Student: The target is a DUF4406 domain-containing protein from Campylobacter, with this sequence: MRIYIATPYEAILRNGYTTLRVKSEATLGISRARALFSSSCELFSPVLEWGSRHKDMPRVEVMKLCFKALDSCDLLFIPTLLHTTDSKGIYDEWVRAKANGKMILFESAKVASLFESKLVCDEL

The starting binder is this nanobody: EVQLVESGGGLVQAGESLRLSCAASGSISSESSWGWYRQPPGKQREGVAAIFPKGLTWYAESVKGRFAISKANAKNTVYLQMNSLRPEDTAVYYCKVYNRGDSYWGQGTQVTVSS

Structure prediction before any mutation:
């Protein structure tokens, strides 16, 4: 299986941390995915793959690349990391994955409930 | 090269059960992951259940508590036990295996649930 690892980027920076913290949280996300999934699963981190290569790119264009990669994956994994719950990027990835019938796994059921409550509010 | 054959589909009444099987030909690694997907009439294909080598399972929210995925490694076979079937479970069901860096799909089996 090809697994998309959704980790925070803008939410970490907006809260006074650096790109070093962004990368360390993404590395932790990969470690948690490796503990859950077999070594035959392909793990993809958009943050580790593209974060420094596209740092000057507008956020909208980065999200388009992320959506293309997500659409080619079988499962969206959302680990519970620093500012996961208030990440717009992760929320947008989650909404797209739901709309496209992707498999979605949260590390925490509480975080999954928070995302579901945001969706209900947006639909009302 | 791996080929997958689904079986066990059919027409059933709401509340009944079905068991789907997916048999793989060829060499399957014990590190393979398996998934069940379904395509309801007029809708896109969606994930239903997955099983990973370390025993982790995943289920779509709509099937949790009703469907169970299992595998028999000695038979290169994955199963989907579908209990308490509902009309909205009507779909073509596909299995998928991720084996040694490649993914393979079955051709699908029809499940129809009448009220």

Tutor: Every structure and binding effect we discuss is computed rather than measured.

Student: The first trial is P53S in the binder's CDR2, numbering straight along each chain. Tell me whether it affects binding.

Tutor: It seems to: predicted binding weakens. Serine replaces proline's rigid ring with a small hydroxyl side chain and frees the backbone. Neither this variant nor the start has a reliable position on the target, so contacts cannot say why it fares worse.

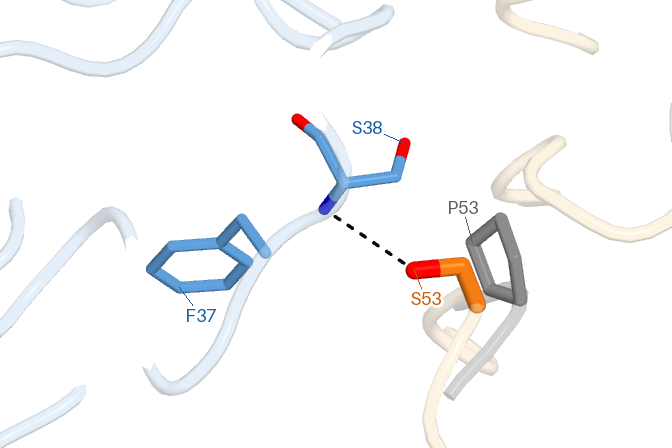
P53S near target F37 and S38, with the old side chain gray, the new one orange and target residues blue. Only one of the repeated predictions is pictured each time, with dashes for its possible hydrogen bonds; the description keeps to bonds found in a majority of the models.

Student: Does A50L, also in CDR2, compromise binding relative to the start?

Tutor: Yes, it is predicted to. Leucine is still nonpolar but needs much more room than alanine. The binder's placement remains uncertain, so I cannot point to a clash.

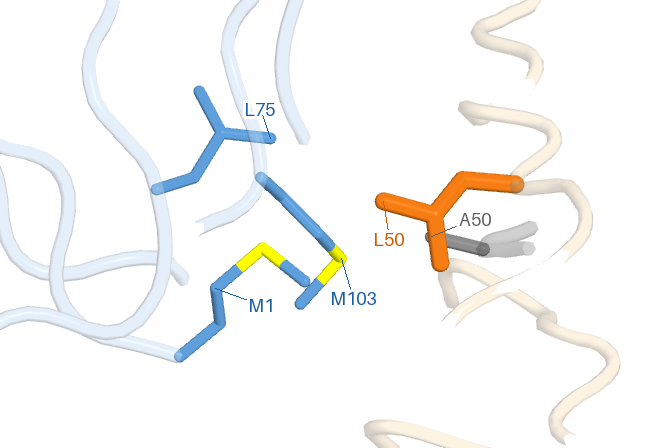
A50L beside target M1, L75 and M103.

Student: Does W58Q, further along CDR2, leave binding intact?

Tutor: No, it impairs predicted binding. A broad aromatic surface gives way to a flexible polar amide. That could remove useful packing, though there is no dependable pose to check.

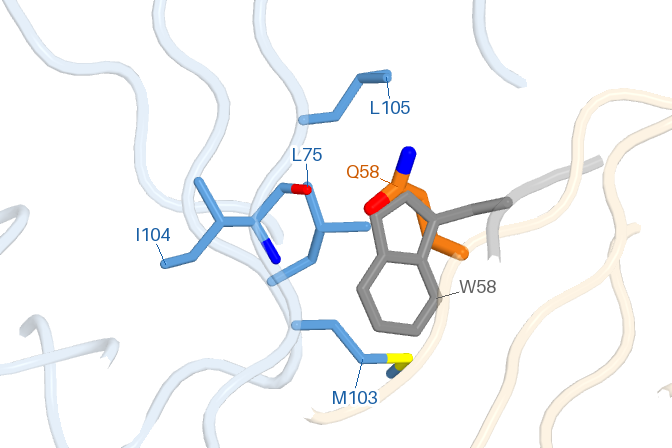
W58Q with target L75, M103, I104 and L105.

Student: In which direction does K96R, in CDR3, push binding?

Tutor: Downward, in the prediction. Arginine keeps the positive charge but spreads it over a larger, flat group. With the binding geometry unresolved, the cause is unclear.

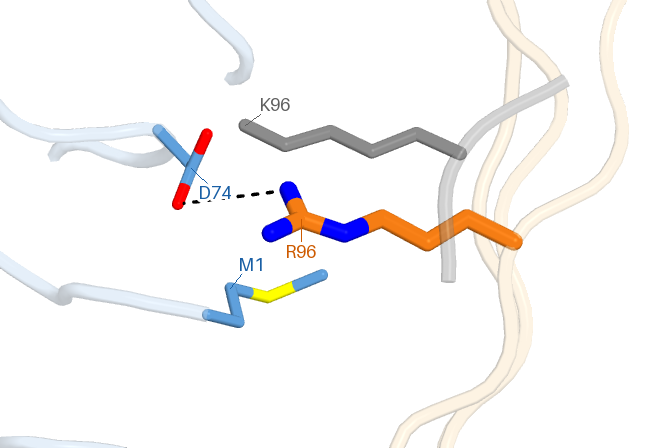
K96R near target M1 and D74.

Student: What does K54D do to binding?

Tutor: It is expected to weaken it. This shortens a CDR2 side chain and reverses its charge, and the binder still finds no definite site.

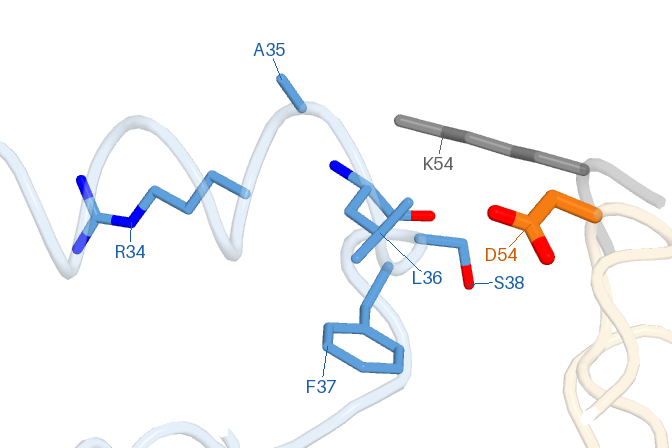
K54D alongside target residues R34 through S38.

Student: Tell me whether L56H, in the same loop, affects binding.

Tutor: It seems to: computed binding drops. Histidine puts a polar ring where leucine offers only hydrocarbon. That would suit an oily surface less well, but the poses are too uncertain to show it.

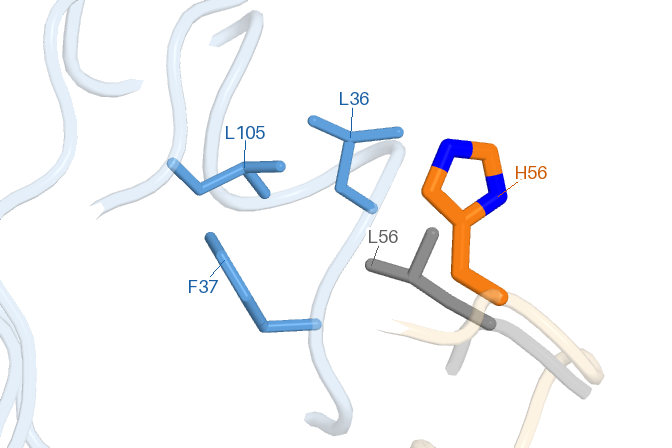
L56H with target L36, F37 and L105.

Student: Does Y98K, in CDR3, compromise binding?

Tutor: Yes, the prediction is worse than for the start. An aromatic ring becomes a flexible, positively charged chain, and again there are no trustworthy contacts to compare.

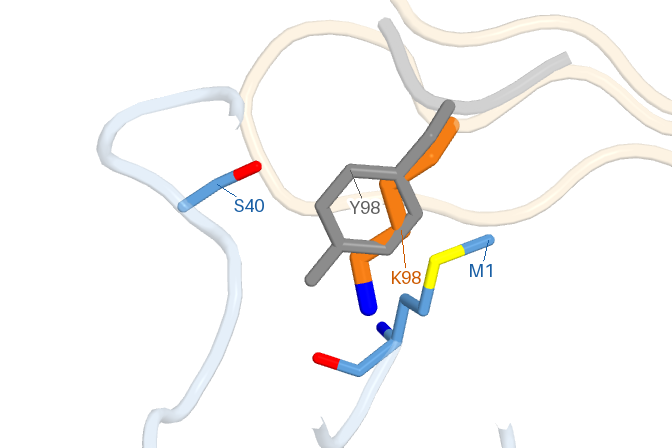
Y98K near target M1 and S40, with the old binder laid onto the new pose.

Student: Does F52S, in CDR2, leave binding intact?

Tutor: No, modelled binding suffers. Serine removes the phenyl ring and most of the nonpolar surface at this position. The binder remains without a convincing pose.

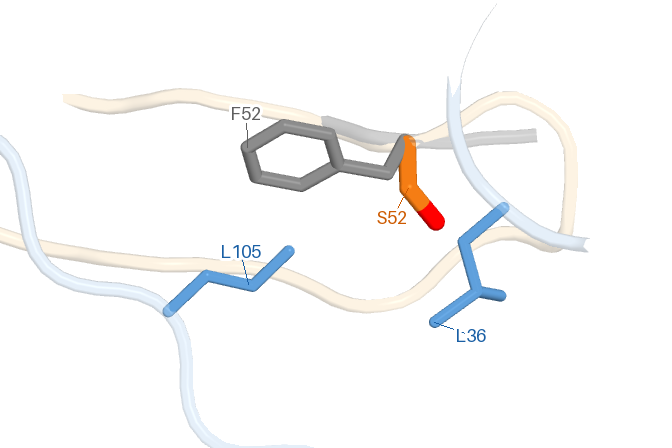
F52S near target L36 and L105, with the old binder superimposed on the new pose.

Student: Which way does K54Q push binding?

Tutor: Downward, as computed. Neutralizing this lysine hurts, as reversing its charge does. The positive charge may be useful, but with no settled pose I cannot name a partner for it. The start is still the best design so far.

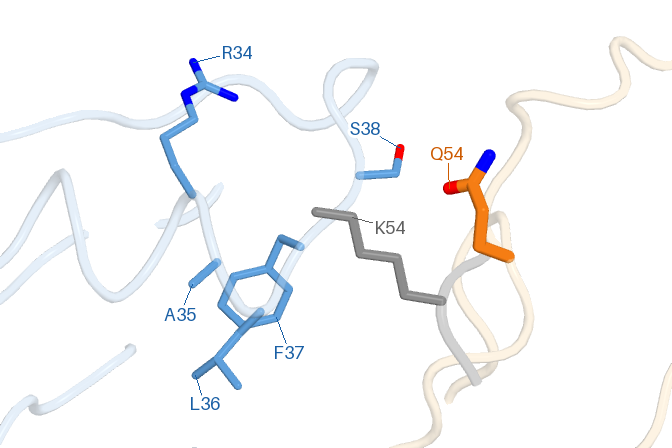
K54Q alongside target residues R34 through S38.

Student: What does F52W do to binding?

Tutor: It greatly strengthens predicted binding. The nanobody now takes up a well-defined pose, with W52 resting against the target's M1, F37 and L75. These residues are far apart in sequence but form one hydrophobic patch. Since serine does worse than phenylalanine and tryptophan much better, I infer that the patch rewards a large nonpolar surface, with the double ring spanning enough of it to anchor the binder. F52W is carried forward.

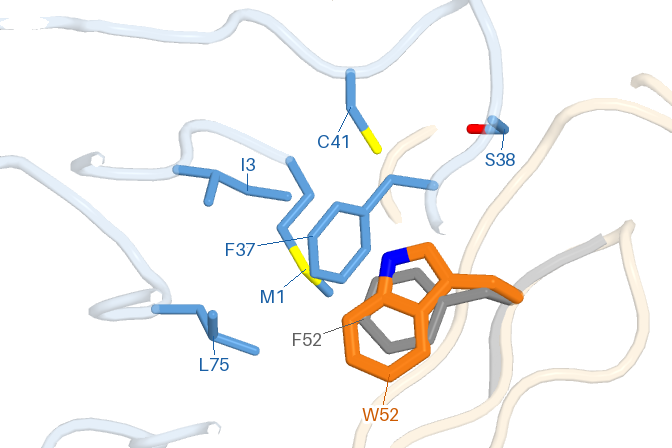
F52W among target M1, I3, F37, S38, C41 and L75.

Student: Tell me whether adding P53Q, right next door, affects binding.

Tutor: It seems to: predicted binding weakens. The binder's P53 lies against target S38. Glutamine keeps that contact and adds a hydrogen bond to S38 through its own backbone, so the contacts alone do not explain the loss. Serine also does worse here, which suggests that proline's stiffness helps shape the loop. Proline stays.

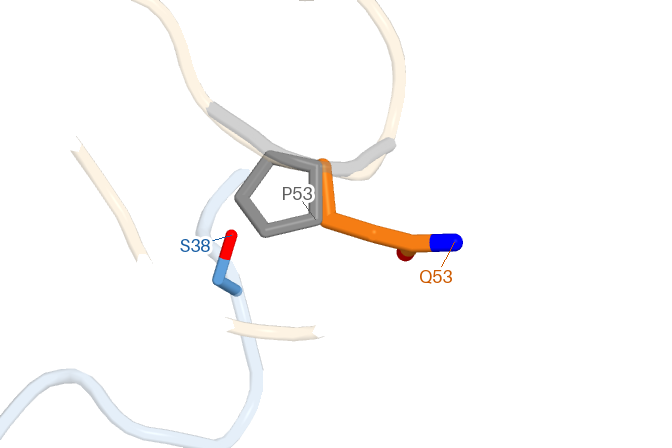
P53Q beside target S38.

Student: Does A50K/K96Y/Y98A compromise binding relative to the best design so far?

Tutor: Yes, severely, according to the prediction, and the defined pose is lost. Beforehand, the binder's A50 sits against target M103, its K96 forms a salt bridge with target D74, and its Y98 leans on target M1. The edits put a long charged chain at a nonpolar contact, remove the charge that pairs with D74, and strip a ring from M1. Any of these could hurt, and the trial cannot separate them. None is kept.

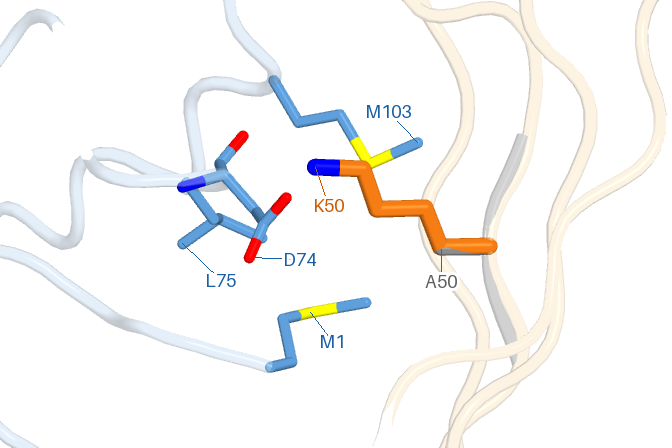
A50K with target M1, D74, L75 and M103, the variant being laid onto the earlier design's pose.

Student: Does E31M/P53D/Y98D leave binding intact?

Tutor: No, it is predicted to impair it. In CDR1, the backbone of E31 hydrogen-bonds to target S38 and S40, while M31 keeps only the bond to S40. D53 still touches S38 and gains hydrogen bonds to it, at the cost of the proline. D98 still touches target M1 and bonds to its backbone, but brings a negative charge close to target D74. That repulsion is a plausible liability, though no single edit can be blamed. The new hydrogen bonds are not enough, and all three edits are dropped.

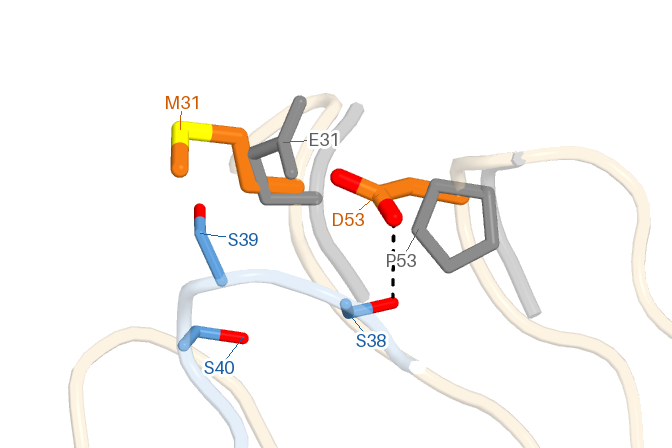
E31M and P53D along target S38, S39 and S40.

Student: In which direction does E31D alone push binding?

Tutor: Nowhere; predicted binding stays about where it is. Glutamate reaches target S38 and S40 only through its backbone. Aspartate keeps the backbone bond to S40, loses the one to S38, and uses its shorter side chain to bond with S39, S40 and the backbone of S40. Serine hydroxyls suit a carboxylate, but these groups can also bond to water, which may be why the net effect is negligible. The design with F52W alone remains the best so far.

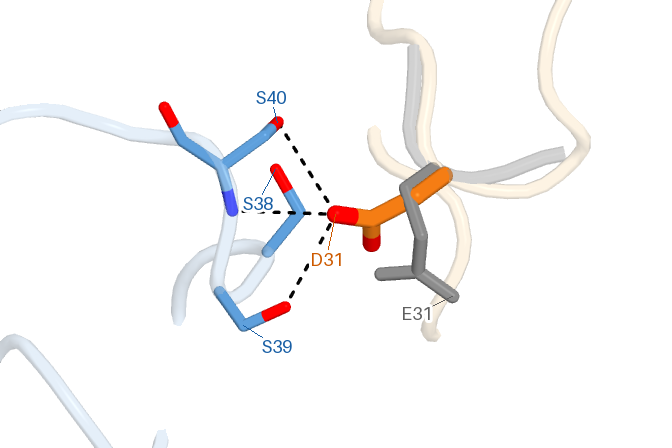
E31D along target S38, S39 and S40.

Student: What does L56I do to binding?

Tutor: It sharply weakens predicted binding. The binder's L56 nestles against target L36 and F37, but with isoleucine the complex no longer has a reliable pose. The two side chains have the same size and similar hydrophobicity, yet isoleucine branches closer to the backbone. Shape therefore seems to matter here, either for the fit or for the loop's conformation. Leucine stays.

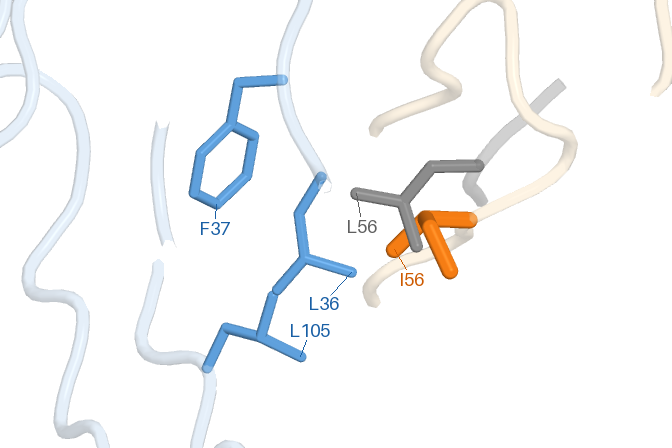
L56I with target L36, F37 and L105.

Student: Tell me whether Y98W affects binding.

Tutor: It seems to: predicted binding improves greatly. Tyrosine contacts only target M1. Tryptophan keeps that contact, extends onto target D74 and hydrogen-bonds to it. The indole suits this mixed surface, offering a broad face to methionine and an NH donor to the carboxylate. Lysine, tried on the start, does worse despite its positive charge, so the combination of ring and donor is probably what helps. The best design so far is now F52W/Y98W.

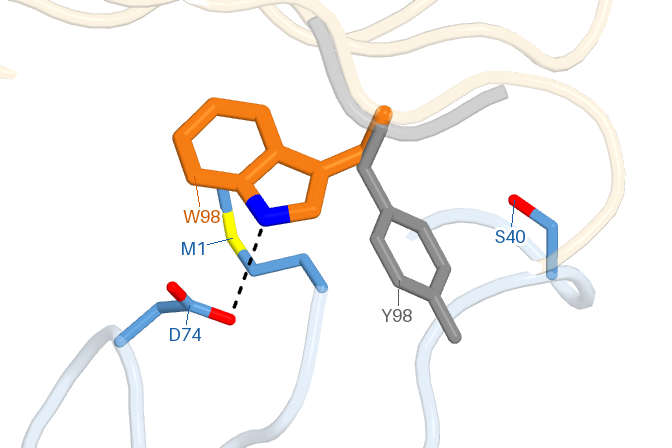
Y98W with target M1, S40 and D74.

Student: Does E31D/S33D/D102N compromise binding relative to that design?

Tutor: No, it is a predicted improvement. Here E31 has only a backbone bond to target S40, and D31 adds bonds to S39, S40 and the backbone of S40. Also in CDR1, S33 merely grazes target M1, S38 and C41, whereas D33 sits against M1 and hydrogen-bonds to its backbone and to S38. Position 102, in CDR3, makes no lasting target contact as either residue.

S33D is a tempting explanation, since E31D alone changes little in the earlier design. But it is never isolated, and the two aspartates could cooperate, or D102N could act indirectly by removing a charge. All three are carried forward.

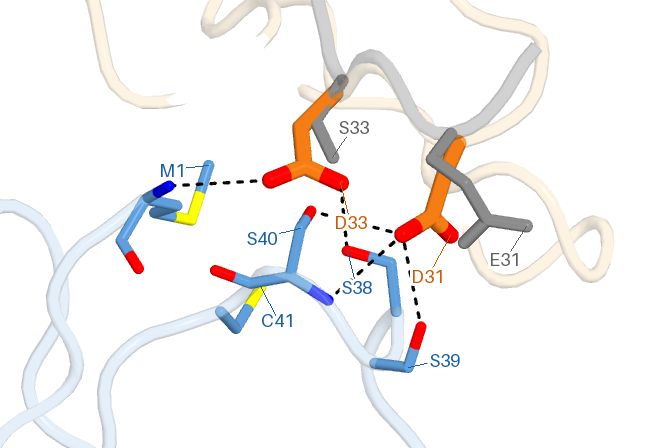
E31D and S33D with target M1, S38, S39, S40 and C41.

Student: Does L56W leave binding intact?

Tutor: No, it badly impairs predicted binding. Tryptophan keeps leucine's contacts with target L36 and F37 and also reaches L105. Elsewhere, however, the binder's D31 loses its side-chain bonds to S40 and its backbone, and D33 loses its bond to the backbone of M1. The larger ring may shift the binder enough to disturb CDR1. Histidine, isoleucine and tryptophan all do worse, consistent with a site that fits leucine specifically. The edit is dropped.

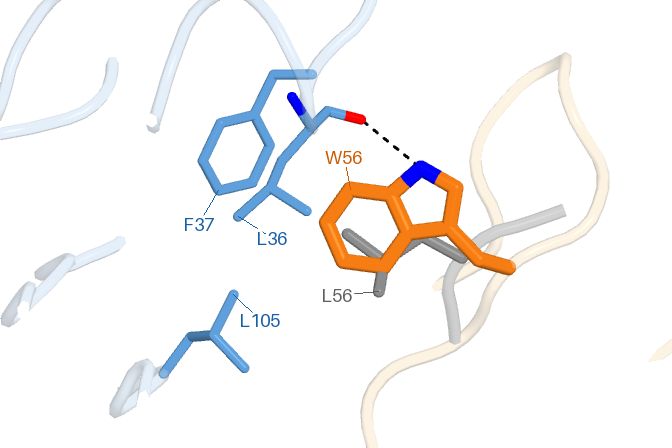
L56W with target L36, F37 and L105.

Student: Which design is best overall?

Tutor: The one carrying E31D/S33D/F52W/Y98W/D102N, which has a confidently modelled interface and is predicted to bind far better than the start: EVQLVESGGGLVQAGESLRLSCAASGSISSDSDWGWYRQPPGKQREGVAAIWPKGLTWYAESVKGRFAISKANAKNTVYLQMNSLRPEDTAVYYCKVWNRGNSYWGQGTQVTVSS

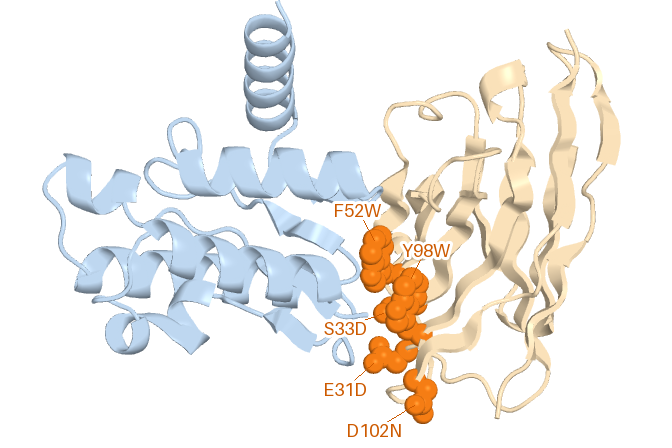
The whole final complex, with the target pale blue, the binder pale orange and side chains that differ from the start as orange spheres.

Student: So what does this target want from a binder?

Tutor: The predictions favor tryptophan at two binder positions: 52, covering target M1, F37 and L75, and 98, touching M1 while donating a hydrogen bond to D74. Beside that, they favor a lysine at 96 to pair with D74. Short carboxylates at 31 and 33 suit the target's S38 to S40 loop and the backbone of M1, though their benefit appears only together with D102N.

Around these, they favor keeping a small A50 against target M103, a rigid P53 against S38, and L56 against L36 and F37. The binder's W58 covers the target strand from M103 to L105 and bonds to the backbone of I104. The framework also takes part, although no trial tests it: Y37 rests on target M103, Q44 meets A99 and N100, and G47 pairs backbone to backbone with G101.

The predictions argue against shrinking the aromatics, reshaping position 56, and replacing P53 or K54. With less certainty, they disfavor bulk at 50, replacing K96, and a negative charge near target D74. An added contact is no guarantee of a gain, especially when it costs loop rigidity or bonds elsewhere.